# Redesigning a minibinder for a bacterial Raf kinase inhibitor-like protein

The target is a bacterial YbhB/YbcL family Raf kinase inhibitor-like protein.

Target sequence: MKLASSVLEENDFIPAKYTCDGADISPALSWDEPPPGTESFALIVDDPDAPRRTFVHWVLYDIPATVRQLSEQIATVKTLSNGGVQGKNDFGNLGYGGPCPPSGTHRYFFKLYALDKKLGLQPGATKNQLEAAMEGHILATAELVGRYQRQR

Starting binder: DINLTEEEKKNLRIIEMLFRRQAPKVKYLLSVIKKYGTEDVIEDLGTLFYDFMSRLSEKVAKGQIKQAEQELSNFLDYASDFVLSN

The predicted pose of the binder on its target:
Amino acid sequence: MKLASSVLEENDFIPAKYTCDGADISPALSWDEPPPGTESFALIVDDPDAPRRTFVHWVLYDIPATVRQLSEQIATVKTLSNGGVQGKNDFGNLGYGGPCPPSGTHRYFFKLYALDKKLGLQPGATKNQLEAAMEGHILATAELVGRYQRQR
Amino acid sequence: DINLTEEEKKNLRIIEMLFRRQAPKVKYLLSVIKKYGTEDVIEDLGTLFYDFMSRLSEKVAKGQIKQAEQELSNFLDYASDFVLSN
């Protein structure tokens, strides 16, 4: 299982469009065939280069097993039209919040999880709550890393 | 640079105003920190604030004042919940 983006290459800079310096919208993502027995996907986007602790930019779960892509500009709502459910990022909002590193170049990890069940968590779950619910249910992982440095 | 432009000074005054409009939530957050905050939780909250302020400053600089106000309100609630949950 591989995670890709039409707008982002591995270890390359994230276009400003998808950051606080631009439109602050989610980038388009796509992935290939998951393992047999996949019942849902989860996505976590986070920044381990933030001072002291990892900063969480996107928490998404219960993406249906038939889904292979997310369009850009996923709405910051509780439940997506495809049935996926959004958690809370470290800005305190649902859905995607773009890179906005106060200083330096940070790495942003887009992590996709293929799961053997739907988790059934309520909207607004944190990364920690999602990770606890995924324990023992992960069939595969995929990762895409982008970098960003403020343009100002 | 230690010298702020007139635009930067204006933006700082707007940010100060937004925090003053959220004074009840700020007061609540401070009370929660005083009662429940540990050193590690307070330090972690400080790093969350540092990243959030970068985002808030950018929204104010773009003139997105209504959105900035809503996001500040959301973050202050999140910060209080962060302390209470840890």
């Amino acid at each position: 299982m591989k995670l890709a983006s039409s707008v982002l290459e591995e270890n390359d800079f994230i276009p400003a469009k998808y950051t606080c310096d631009g439109a602050d919208i989610s980038p388009a993502l796509s992935w290939d065939e998951p393992p047999p027995g996949t019942e849902s996907f989860a996505l976590i986007v986070d920044d381990p280069d933030a001072p002291r602790r990892t900063f969480v930019h996107w928490v998404l779960y219960d993406i249906p097993a038939t889904v292979r892509q997310l369009s850009e500009q996923i709405a910051t709502v509780k439940t997506l039209s495809n049935g996926g459910v959004q958690g809370k990022n470290d800005f305190g909002n649902l859905g995607y919040g773009g890179p906005c590193p106060p200083s330096g170049t940070h790495r942003y990890f887009f992590k996709l999880y293929a799961l053997d069940k739907k988790l059934g968590l309520q909207p607004g779950a944190t990364k920690n709550q999602l990770e606890a619910a995924m324990e023992g249910h992960i069939l595969a992982t995929a990762e895409l890393v982008g970098r960003y440095q403020r343009q100002r | 640079d230690i010298n702020l432009t007139e635009e930067e000074k204006k933006n700082l005054r707007i940010i100060e105003m937004l925090f003053r409009r959220q004074a009840p939530k700020v007061k609540y957050l401070l009370s929660v920190i005083k009662k429940y905050g540990t050193e590690d939780v307070i330090e972690d909250l400080g790093t969350l604030f540092y990243d959030f302020m970068s985002r808030l400053s950018e929204k104010v600089a773009k003139g997105q004042i209504k959105q900035a106000e809503q996001e500040l309100s959301n973050f202050l609630d999140y910060a209080s919940d962060f302390v209470l949950s840890n």

Every structure and binding change described here is a computational prediction, not an experimental observation.

## Mutant 1: positions 43 and 44

Changing the binder's glutamate 43 to tyrosine and aspartate 44 to glutamate makes predicted binding much weaker. Both original residues form salt bridges with target Arg52. Tyr43 offers it a hydrogen bond instead, while Glu44 switches to target Arg53. Binder Asp40 and Thr47 also each lose a contact with Arg52. This loosening may explain the drop, but neither mutation can be blamed individually.

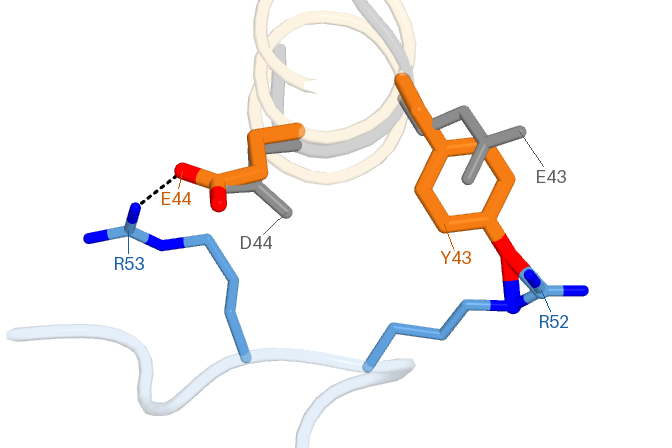
Glutamate 43 to tyrosine and aspartate 44 to glutamate, with old side chains gray, new ones orange, and target Arg52 and Arg53 blue. The close-ups each come from a single predicted structure, whose polar contacts are dashed; some don't hold up in repeat predictions, and the text doesn't count them.

## Mutant 2: position 58

Mutating glutamate 58 to aspartate has a large negative predicted effect. Glu58 rests against target Cys20 and pairs with Arg150 and Arg152. One carbon shorter, Asp58 keeps only the Arg150 bridge, yet remains near the target's like-charged Asp21. Binder Ser54 also loses its hold on target Cys100 and Pro102. The charge is unchanged, so reach is the likely problem.

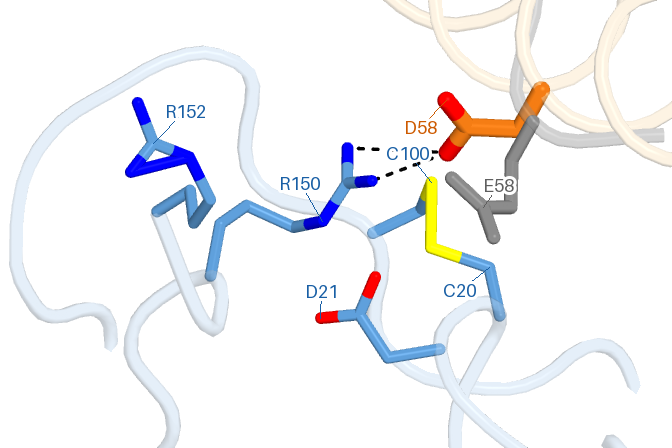
Glutamate 58 to aspartate, with target Cys20, Asp21, Arg150 and Arg152.

## Mutant 3: position 43

With glutamate 43 changed to leucine, the modelled interface improves. Leu43 gives up the salt bridge to target Arg52 but still lies against it, perhaps suiting the nonpolar stretch of the arginine side chain. This mutant becomes the parent sequence.

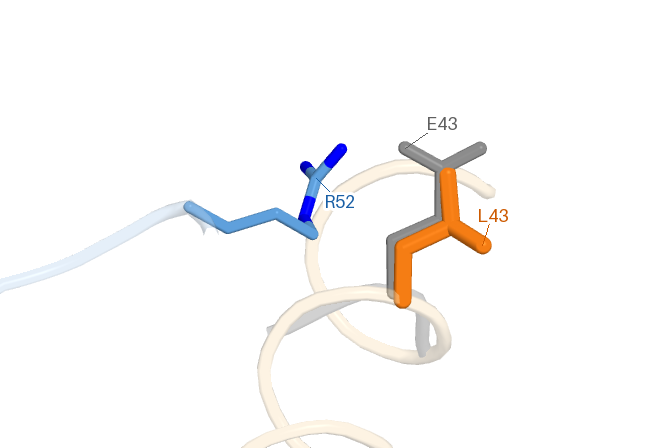
Glutamate 43 to leucine, beside target Arg52.

## Mutant 4: positions 50 and 58

Combining tyrosine 50 to tryptophan with glutamate 58 to tryptophan scores far below the parent sequence. Trp50 touches target Pro102, as tyrosine does. Trp58 trades salt bridges with target Arg150 and Arg152 for contacts with Cys20 and Asp21. Bulk may be the trouble, at either position.

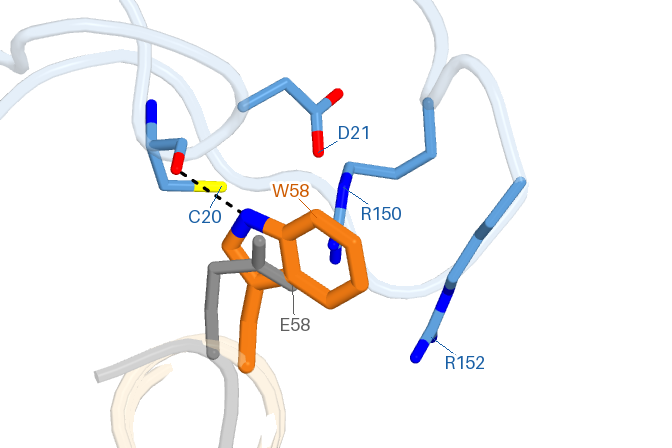
Glutamate 58 to tryptophan, with target Cys20, Asp21, Arg150 and Arg152.

## Mutant 5: positions 50 and 71

Tyrosine 50 to isoleucine, together with glutamate 71 to aspartate, sharply weakens predicted binding. Position 50 still meets target Pro102, and position 71 still only grazes Asn93. Elsewhere, binder Ser54 loses its hydrogen bond to target Cys100 and binder Lys59 its salt bridge to target Asp24, while the binder's Leu48 and Arg55 gain contacts. These mixed shifts do not clearly explain the loss.

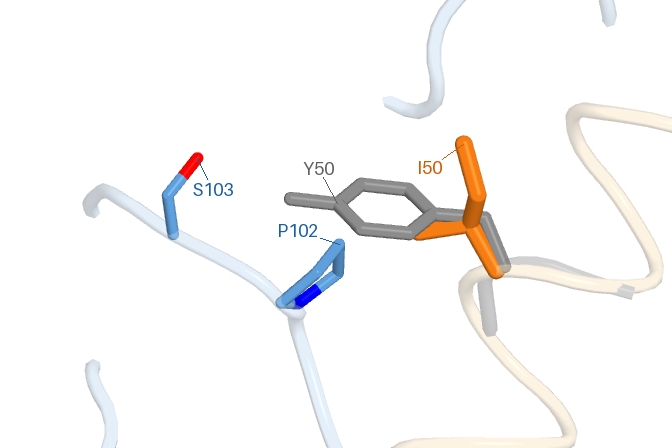
Tyrosine 50 to isoleucine, near target Pro102 and Ser103.

## Mutant 6: positions 51 and 58

Changing aspartate 51 to phenylalanine and glutamate 58 to methionine makes predicted binding stronger. Asp51 holds a charge against the target's nonpolar Phe55 and Pro102. Phe51 keeps those neighbours and adds Ala50, Pro51 and His106, a largely hydrophobic patch that plausibly prefers a ring. Met58 exchanges glutamate's salt bridges for contact with target Cys20, and binder Thr47 gains a hydrogen bond to the backbone of target Pro51. Both mutations enter the parent sequence, though this mutant alone cannot divide the credit.

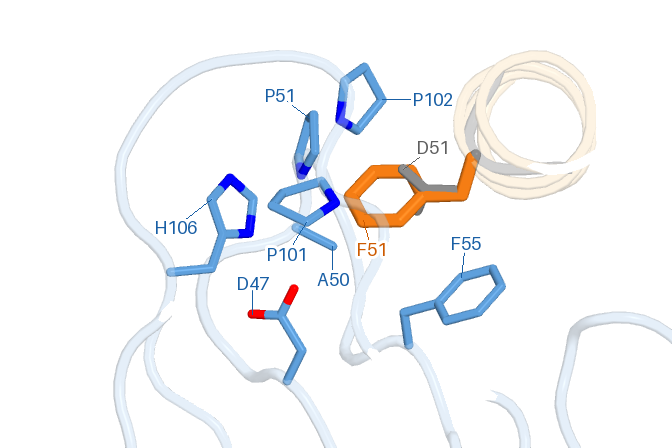
Aspartate 51 to phenylalanine, with target Ala50, Pro51, Phe55, Pro102 and His106.

## Mutant 7: position 44

Aspartate 44 to tryptophan leaves predicted binding about the same. The ring lies across target Arg53, Thr54 and Phe55, but the salt bridge to Arg52 disappears, and binder Thr47 and Leu48 shed contacts. Gains and losses may cancel. Asp44 stays.

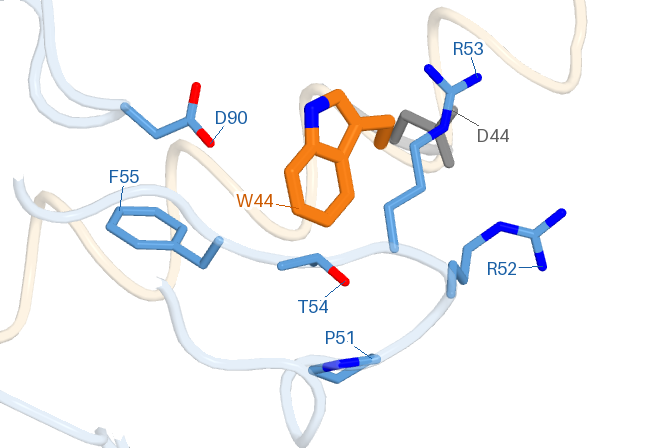
Aspartate 44 to tryptophan, with target Arg52, Arg53, Thr54 and Phe55.

## Mutant 8: position 54

Mutating serine 54 to alanine has little predicted effect. Alanine still touches target Pro102 but cannot make serine's hydrogen bonds to Arg150 and the Cys100 backbone. Those bonds may barely repay the cost of taking the hydroxyl out of water. Ser54 is retained.

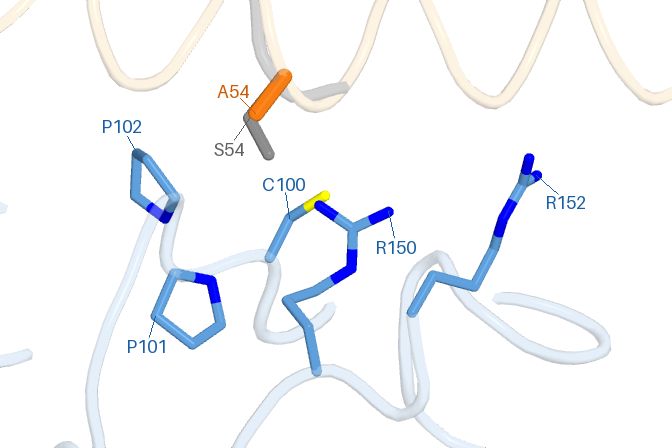
Serine 54 to alanine, near target Cys100, Pro102 and Arg150.

## Mutant 9: positions 48 and 78

With leucine 48 changed to valine and tyrosine 78 to asparagine, the modelled interface deteriorates. Both smaller residues lose touch with target Asp90, although Asn78 finds a hydrogen bond to target Lys88. Binder Phe75 also separates from target Phe91. Thinner coverage of this loop is a plausible cause, through either mutation or both.

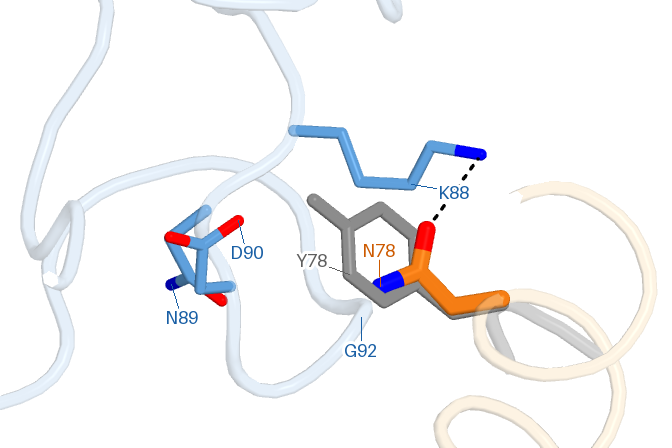
Tyrosine 78 to asparagine, with target Lys88, Asp90 and Gly92.

## Mutant 10: positions 10 and 58

Lysine 10 to arginine plus methionine 58 to glutamine scores level with the parent sequence. Position 10, on the first helix, has no lasting target contact either way. Gln58 stays against target Cys20 and adds hydrogen bonds to Asp21, Arg150 and Arg152, with no evident benefit. Neither mutation is kept.

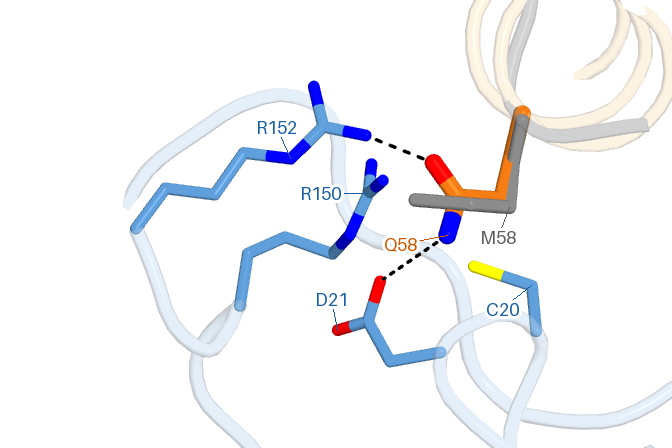
Methionine 58 to glutamine, with target Cys20, Asp21, Arg150 and Arg152.

## Mutant 11: position 82

Changing phenylalanine 82 to glycine hardly moves predicted binding. Phe82, on the third helix, only brushes target Arg53, so there is probably little interaction to lose. The parent sequence stands.

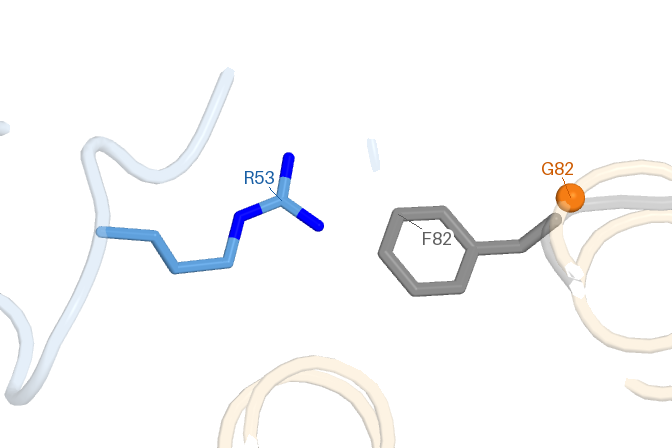
Phenylalanine 82 to glycine, near target Arg53.

## Mutant 12: positions 54 and 75

For serine 54 to glutamate with phenylalanine 75 to asparagine, the predicted effect is neutral. Glu54 replaces serine's hydrogen bonds with salt bridges to target Arg150 and Arg152. Asn75 swaps packing against target Phe91 for a hydrogen bond to its backbone. The mutations may each be neutral or may offset one another, and neither is adopted.

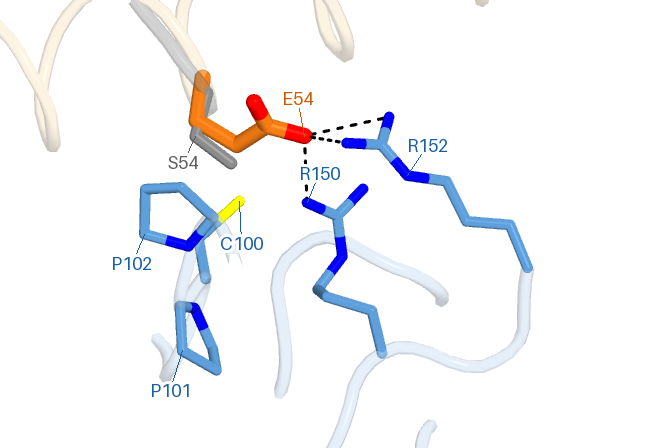
Serine 54 to glutamate, with target Cys100, Pro102, Arg150 and Arg152.

## Mutant 13: positions 50 and 62

Tyrosine 50 to arginine and lysine 62 to phenylalanine together leave predicted binding essentially unchanged. Arg50 preserves the contact with target Pro102, so an aromatic ring seems unnecessary there. Phe62 leans on target Asp21 in place of lysine's hydrogen bonds to the Cys20 and Gly22 backbone. Both mutations are set aside.

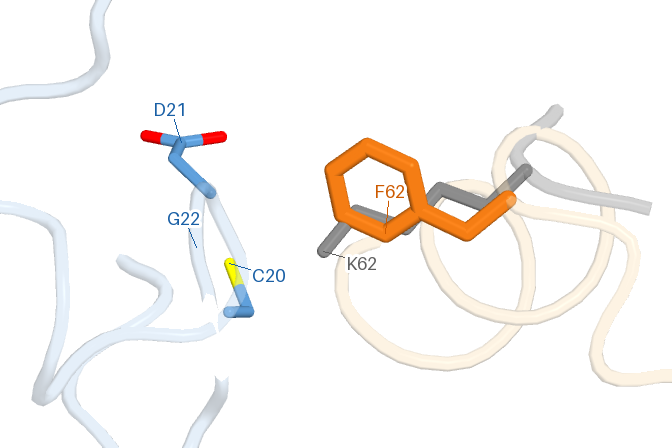
Lysine 62 to phenylalanine, beside target Cys20, Asp21 and Gly22.

## Mutant 14: positions 48 and 74

Pairing leucine 48 to methionine with asparagine 74 to tyrosine has a negative predicted effect. Met48 keeps target Arg53 but loses Phe55 and Asp90, while Tyr74 forfeits a hydrogen bond to target Asn93. Binder Thr47 also slips off Arg53. As in mutant 9, leucine's shape may matter, but a second mutation again clouds the comparison.

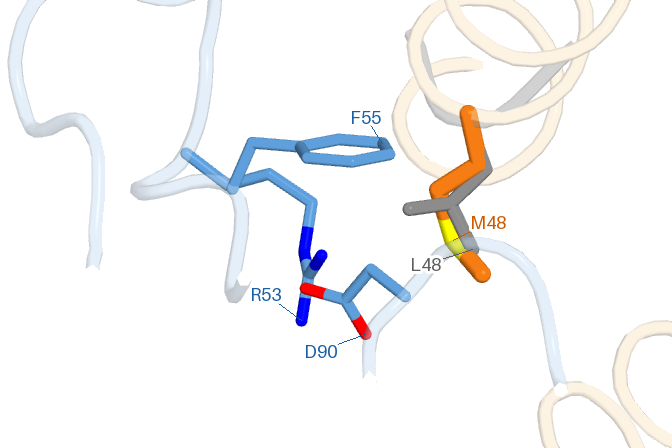
Leucine 48 to methionine, with target Arg53, Phe55 and Asp90.

## Mutant 15: position 58

Reverting methionine 58 to glutamate scores about the same as the parent sequence. Salt bridges with target Arg150 and Arg152 return, as does the proximity to negatively charged Asp21, while the Cys20 contact goes. Met58 stays, but the tie points to Phe51 as the source of mutant 6's gain.

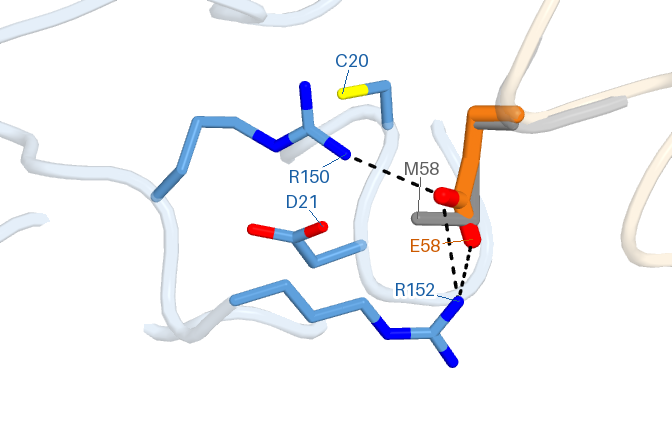
Methionine 58 to glutamate, with target Cys20, Asp21, Arg150 and Arg152.

## Mutant 16: position 44

Aspartate 44 to asparagine makes no appreciable difference to predicted binding. The similarly sized, uncharged amide stays against target Arg53 without the salt bridge to Arg52, suggesting that this bridge is dispensable. The parent sequence keeps Asp44.

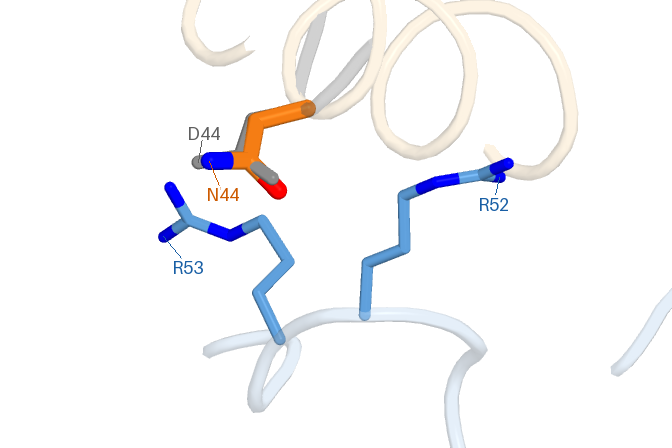
Aspartate 44 to asparagine, beside target Arg52 and Arg53.

## Mutant 17: position 55

When arginine 55 changes to isoleucine, the modelled interface deteriorates greatly. Ile55 still touches target Phe91 and adds Cys100, but cannot form arginine's salt bridge with Asp24. Binder Lys59 loses its own bridge to that residue too. The new packing apparently cannot compensate for Asp24 losing both partners.

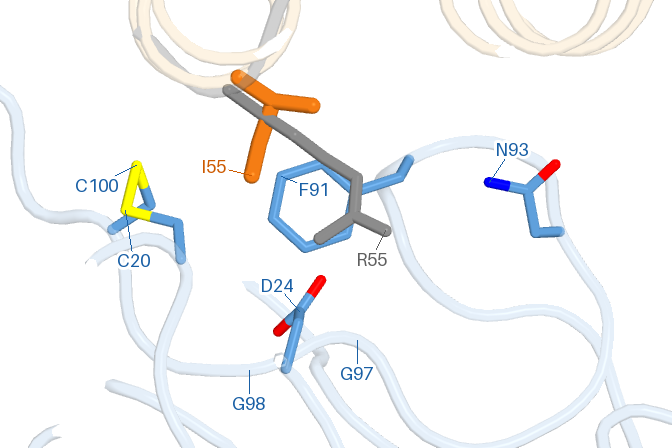
Arginine 55 to isoleucine, with target Asp24, Phe91 and Cys100.

## What this target wants from a binder

The best design is mutant 6, carrying glutamate 43 to leucine, aspartate 51 to phenylalanine and glutamate 58 to methionine. Its predicted binding is far stronger than the starting binder's, and its interface is modelled with confidence.

Final sequence: DINLTEEEKKNLRIIEMLFRRQAPKVKYLLSVIKKYGTEDVILDLGTLFYFFMSRLSMKVAKGQIKQAEQELSNFLDYASDFVLSN

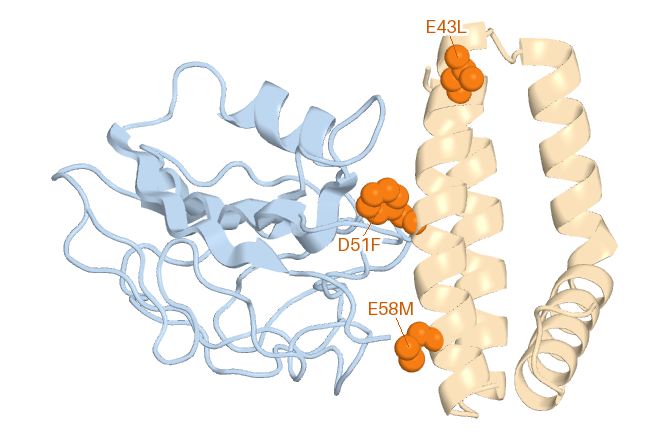
The final complex, with the target pale blue, the binder pale orange, and the mutated Leu43, Phe51 and Met58 as orange spheres.

The binder's second helix carries most of the interface, with the third covering the target loop from Lys88 to Asn93. The predictions most clearly favor leucine at 43 against target Arg52, phenylalanine at 51 in the patch around target Phe55 and Pro102, and arginine at 55 paired with target Asp24. At binder position 58, length seems to matter more than charge: methionine, glutamine and glutamate fare alike. Positions 44, 54 and 82 tolerate some substitution, and extra polar contacts do not automatically help.

The predictions argue against isoleucine at 55 and aspartate at 58. On the less certain evidence of double mutants, they also favor keeping Leu48 and Tyr78 against target Asp90 and Asn74 bonded to target Asn93, and avoiding tryptophan at 58, tryptophan or isoleucine at 50, and Tyr43 combined with Glu44.